Scientist: The target is a MarR family winged helix-turn-helix transcriptional regulator from Thermotogaceae.

Target sequence: MNESSILKKFFMVQRLQFQILHKELEKHGIHPGQPPMLMIVANHEGITQNRIAEELNVKPATVAIMLRRMERAGLIRREQDEKDRRLQRVYLTEKGKLYCDFLKQHSQSMETVITKGFTDPEKKQLESFLSRIITNLENHLRGEVND

Starting minibinder: HESKETKEIKDDLIELIFDAEQYLLGLTFDPELRKAITKKFNELDDKVFSAKAEELKKIKKQIIKLFKEFLKIINQ

All structures and binding effects here come from computation, not measurement.

What does the first candidate, E15D with N75D, do?

Colleague: Computed binding goes down sharply. Binder E15, in helix 1, lies against target M66 and forms a salt bridge with R69, while N75, in helix 3, only grazes target R15. Aspartate may be too short at 15, but the candidate has no reliable placement and neither edit is isolated.

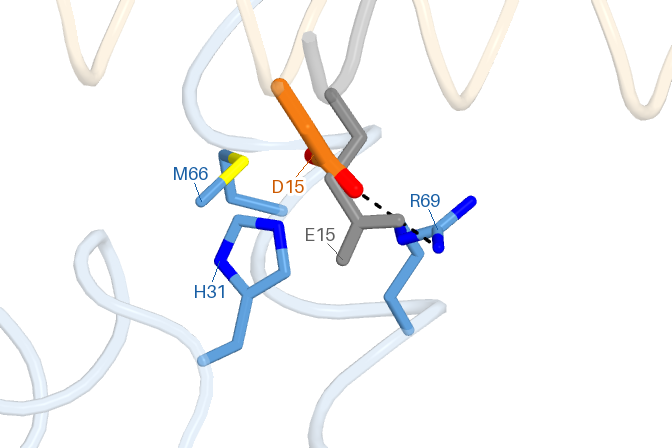
E15D near target H31, M66 and R69, with the old side chain gray, the new one orange and target residues blue. In every panel, a dashed line is a polar contact in that particular model; the discussion ignores those that don't recur across predictions.

Scientist: What about F18G in the binder?

Colleague: It is predicted to impair binding severely. This helix 1 phenylalanine nestles among target G33, M37, L56, V58, T62 and M66. Glycine leaves no dependable pose, probably because it vacates that largely nonpolar pocket and also favors helices poorly.

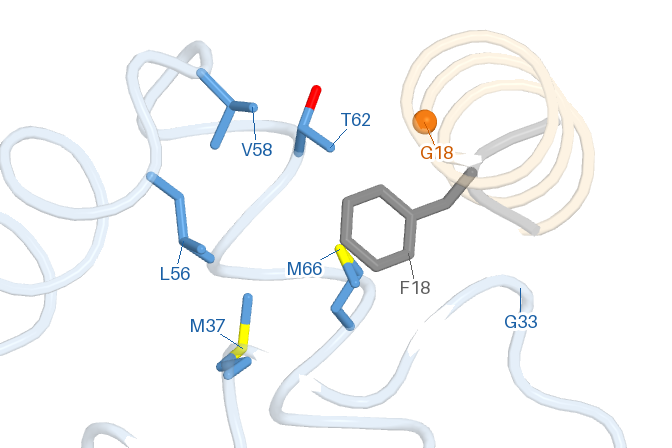
F18G with target G33, M37, L56, V58, T62 and M66.

Scientist: And F18L with F49W?

Colleague: Computed binding again falls steeply, and the pose is uncertain. Leucine is nonpolar but may not fill the pocket as a ring does. Tryptophan could also crowd target A61 and I65, where binder F49 rests from helix 2.

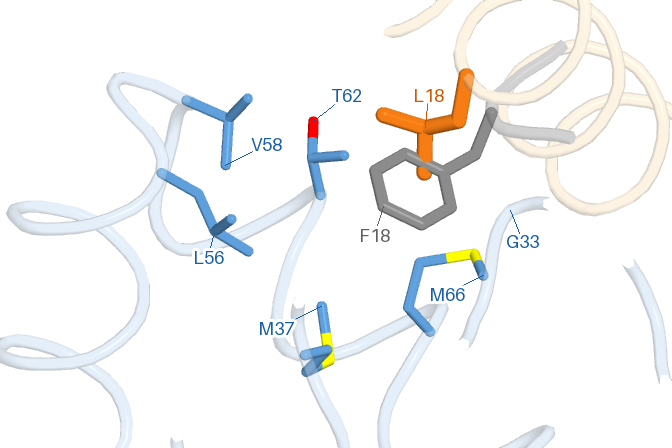
F18L amid target G33, M37, L56, V58, T62 and M66.

Scientist: How does E8Y with F18H fare?

Colleague: The pair is predicted to impair binding greatly. Tyrosine cannot form the salt bridges that E8, in helix 1, makes with target R69 and R72, and histidine offers the pocket a smaller, more polar ring. Either could explain why no convincing pose emerges.

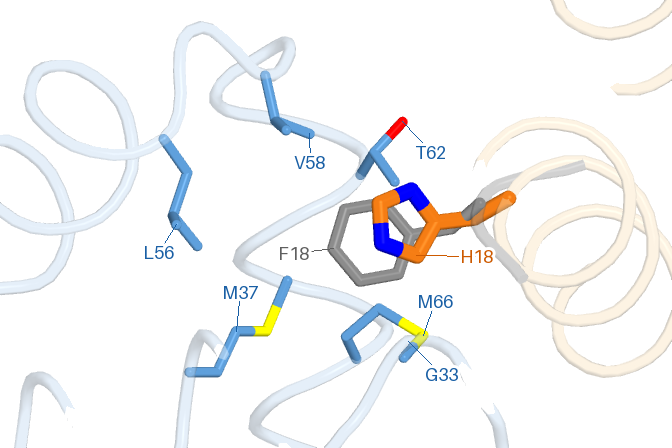
F18H beside target G33, M37, L56, V58, T62 and M66.

Scientist: What happens with D19I?

Colleague: Computed binding drops a long way. Binder D19, in helix 1, sits against target H31 and P32, hydrogen bonding to H31 and the backbone of G33. Isoleucine's side chain cannot make those bonds, which plausibly explains why the binder's placement becomes unreliable.

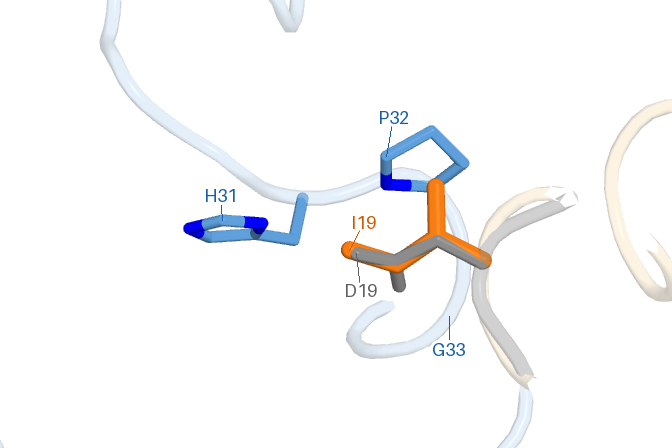
D19I laid onto the earlier design's pose, with target H31, P32 and G33.

Scientist: And Q22A with I59V?

Colleague: Together they are predicted to impair binding markedly. Binder Q22, in helix 1, covers target G33 and P36, whereas alanine touches P32 instead. Binder F18 also loses contact with L56 and T62, suggesting a looser fit. Position 59, in helix 3, has no lasting target contact either way, though an effect on the fold is possible.

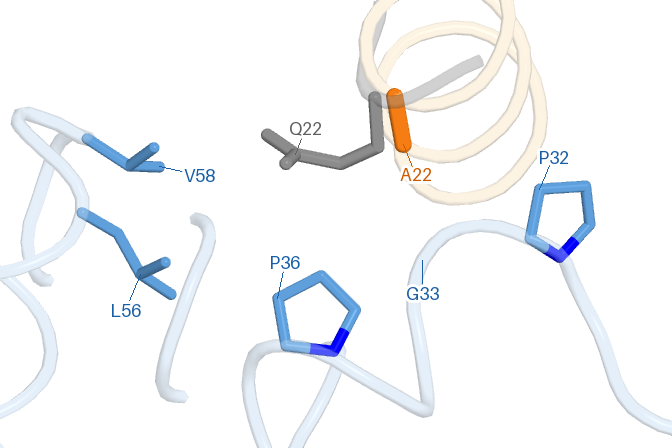
Q22A with target P32, G33, P36, L56 and V58.

Scientist: What do E8K and I14E do together?

Colleague: Computed binding plunges, with no trustworthy pose. Lysine puts a positive charge where E8 pairs with target arginines. Glutamate puts a negative one where I14, in helix 1, leans on target T62 and I65. Repulsion and burial of a charge are both plausible costs.

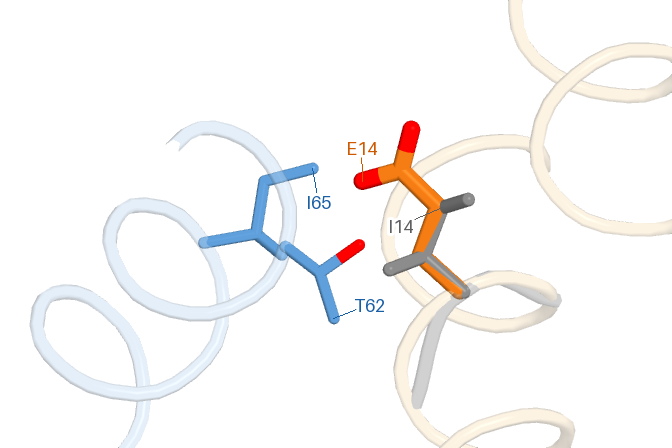
I14E laid onto the earlier design's pose, with target T62 and I65.

Scientist: How about F29Q with D45A?

Colleague: Computed binding goes up, making this the running best. In a binder loop, Q29 keeps the contact F29 has with target F11. In helix 2, alanine gives up D45's hydrogen bond to target T62 and merely brushes it. Meanwhile binder T38 gains contact with target N57, and N42 hydrogen bonds to that residue's backbone. Helix 2 may settle more favorably, but neither edit can be credited alone.

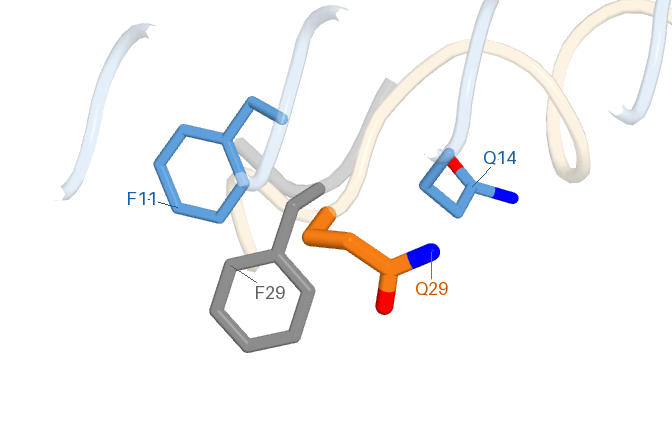
F29Q near target F11 and Q14.

Scientist: What does adding F67K do?

Colleague: It is predicted to improve binding, so it joins F29Q and D45A in the running best. Neither phenylalanine nor lysine at this helix 3 position touches the target consistently, so the contacts do not explain the gain.

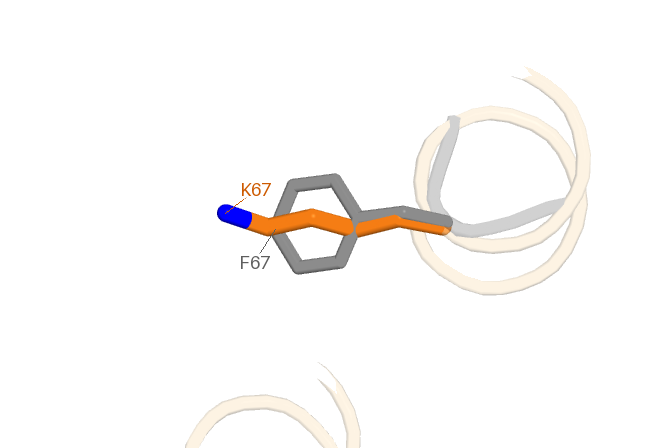
F67K, with no target residue close enough to be drawn.

Scientist: And F18Q with N42S?

Colleague: Computed binding goes down heavily, and the pose cannot be trusted. Glutamine brings a polar amide to the nonpolar pocket, while serine may be too short to keep N42's hydrogen bond to the target N57 backbone. Both could contribute.

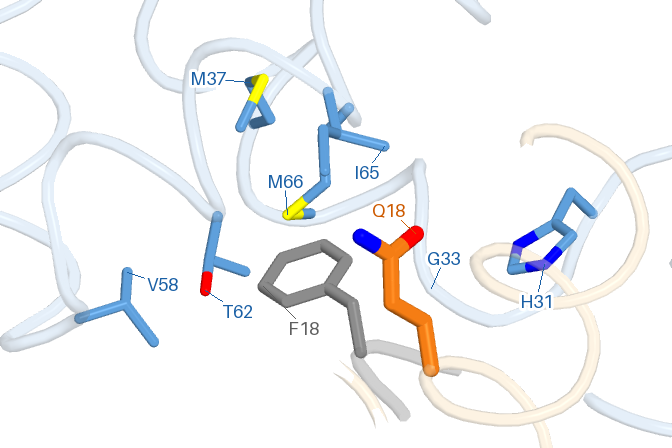
F18Q with target H31, G33, M37, V58, T62, I65 and M66.

Scientist: What about E21M with Q22M?

Colleague: This candidate is predicted to improve binding, and both edits enter the running best. In helix 1, E21 hardly reaches target V58, but M21 lies against it. M22 retains Q22's contacts with target G33 and P36. Flexible, nonpolar side chains probably suit this water-avoiding surface, although their separate shares are unknown.

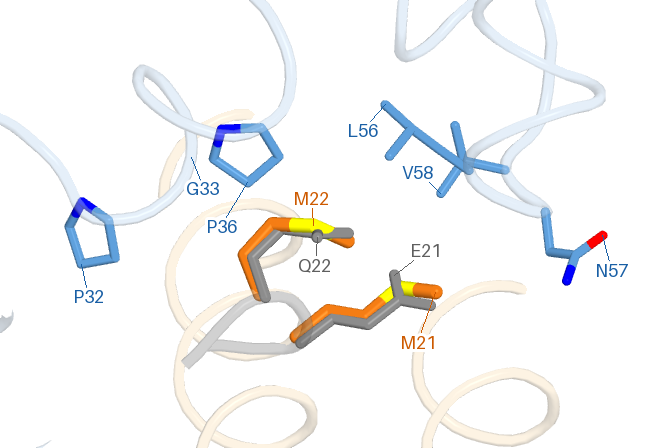
Q22M and E21M with target P32, G33, P36, L56, N57 and V58.

Scientist: How do D19E and D46E fare?

Colleague: Computed binding falls substantially, though both charges are preserved. E19 still hydrogen bonds to target H31 and touches P32, but loses the G33 backbone bond and the snug fit against H31. In helix 2, E46 keeps D46's salt bridge with target K59 and adds contact there. That points to the extra length at 19, without proving it.

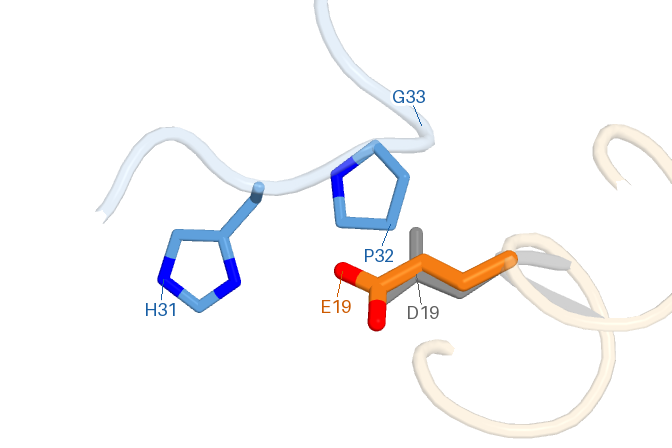
D19E beside target H31, P32 and G33.

Scientist: And D11I with D46Q?

Colleague: They are predicted to impair binding. In the running best, D11 in helix 1 touches target I65 and forms a salt bridge with R68; isoleucine keeps only the I65 contact. Q46 still meets target K59 but has no charge to pair with it. The lost salt bridges seem to outweigh a new contact between binder E15 and target R69.

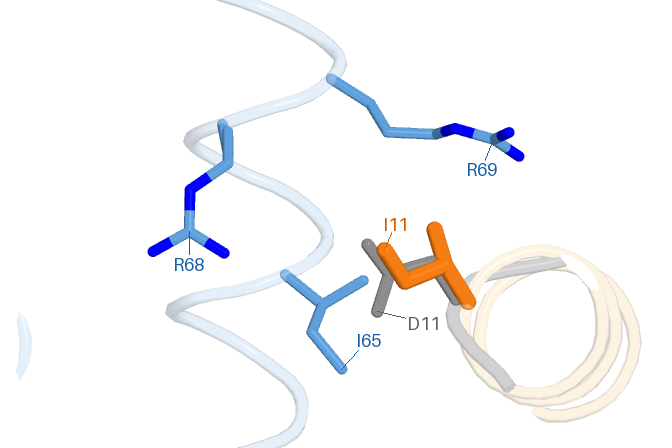
D11I with target I65, R68 and R69.

Scientist: What comes of F18I with F49Y?

Colleague: Computed binding goes far down. Binder I18 reaches target V58, T62 and M66, but no longer G33, M37 or L56. Y49 stays against target A61 and I65 and adds hydrogen bonds to T62, including its backbone. Binder E15 also gains contact with H31, and M22 with L56. These additions apparently cannot offset a partly filled pocket, though tyrosine may carry its own cost.

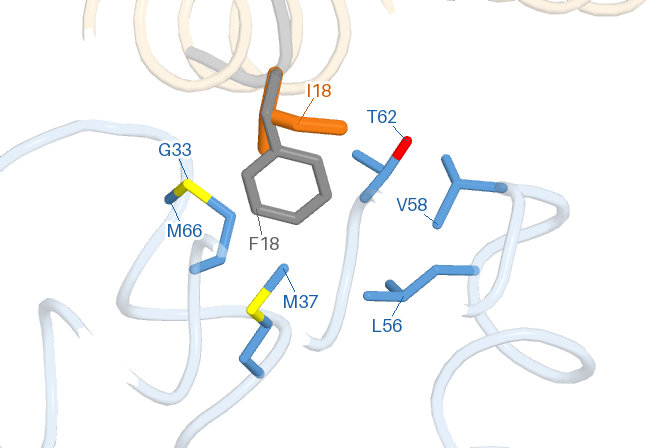
F18I among target G33, M37, L56, V58, T62 and M66.

Scientist: What about E15P with L27Y?

Colleague: The pair is predicted to impair binding strongly. P15 touches target I65, M66 and R69 but loses the salt bridge. Late in helix 1, L27 meets target F18 and Q19; tyrosine extends that to R15 and H22, hydrogen bonding to the latter. However, binder D11 loses I65, and D19 loses its hold on H31. Proline may distort the helix, but it is not tested alone.

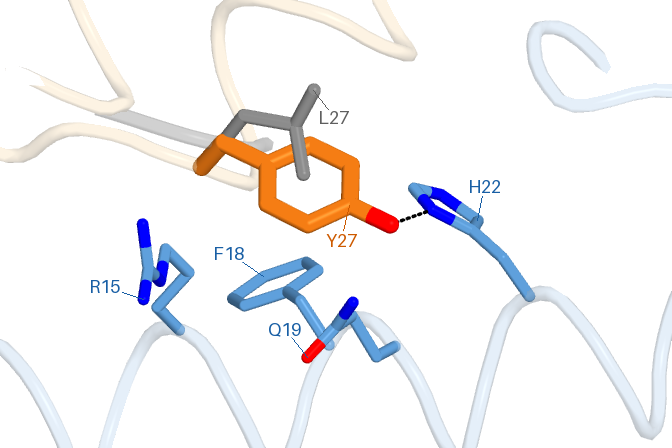
L27Y with target R15, F18, Q19 and H22.

Scientist: And I74V?

Colleague: Computed binding is essentially unchanged, and the running best stays as it is. This helix 3 residue hydrogen bonds to target R15 through its backbone, which valine does too, so the shorter side chain probably matters little. A new hydrogen bond from binder Q29 to target Q14 brings no clear gain.

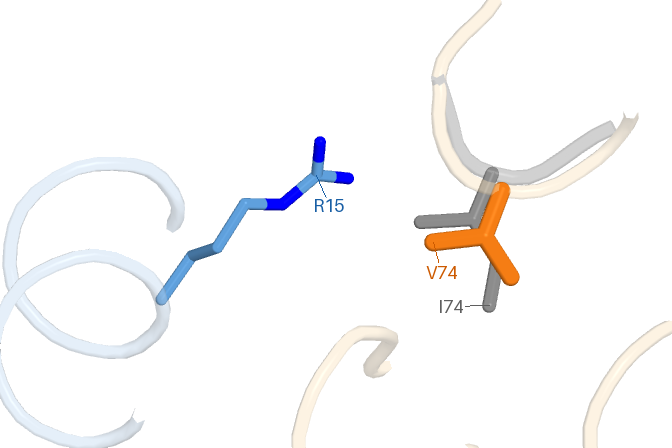
I74V next to target R15.

Scientist: What do D19N and G26F do?

Colleague: Computed binding declines steeply. Binder N19 keeps target P32 and the G33 backbone bond but loses H31. In helix 1, G26 scarcely meets target F18, whereas phenylalanine contacts both it and P36; binder L27, however, loses target Q19. The missing carboxylate, the added bulk or both may be responsible.

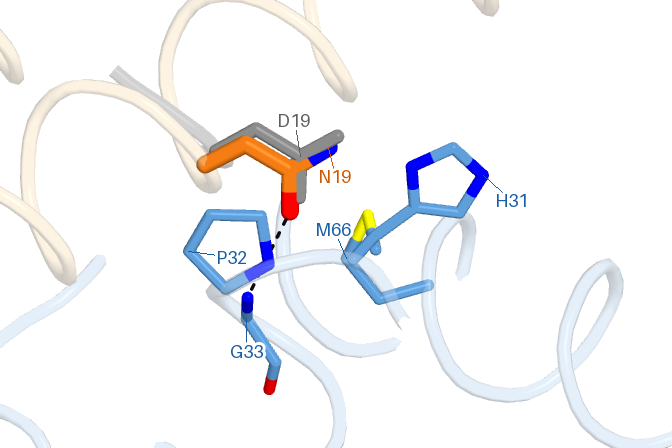
D19N with target H31, P32, G33 and M66.

Scientist: Which design is best overall?

Colleague: The one carrying E21M, Q22M, F29Q, D45A and F67K. Its computed binding is far above the start's, and its interface is confidently predicted.

Final sequence: HESKETKEIKDDLIELIFDAMMYLLGLTQDPELRKAITKKFNELADKVFSAKAEELKKIKKQIIKLKKEFLKIINQ

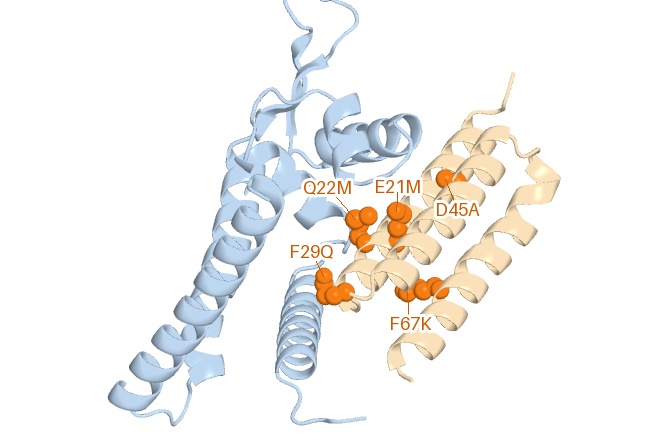
The whole final complex, with the target pale blue, the binder pale orange and side chains that differ from the start as orange spheres.

Scientist: So what does this target want from a binder?

Colleague: The predictions favor an intact helix 1, with phenylalanine at 18 filling the pocket around target M37, L56, V58 and M66, and aspartate at 19 bonding to H31 and the G33 backbone. Every candidate altering either fares much worse, though only F18G and D19I are tested alone.

Around these, they favor nonpolar binder side chains: I14 and F49 by target I65, M21 by V58, M22 by P36, and Y23 and L27 by target F18. Acidic D11, D12, E15 and D46 complement target R68, R69 and K59, while binder N42 bonds to the N57 backbone. Position 29 accepts glutamine, 74 tolerates valine, and lysine beats phenylalanine at 67 for unclear reasons.

The predictions argue against smaller or polar residues at 18 and against changing the length or charge at 19. Paired edits also caution against proline at 15, charge at 14, alanine at 22 and giving up salt bridges. Extra contacts elsewhere do not rescue computed binding in candidates that lose the central ones.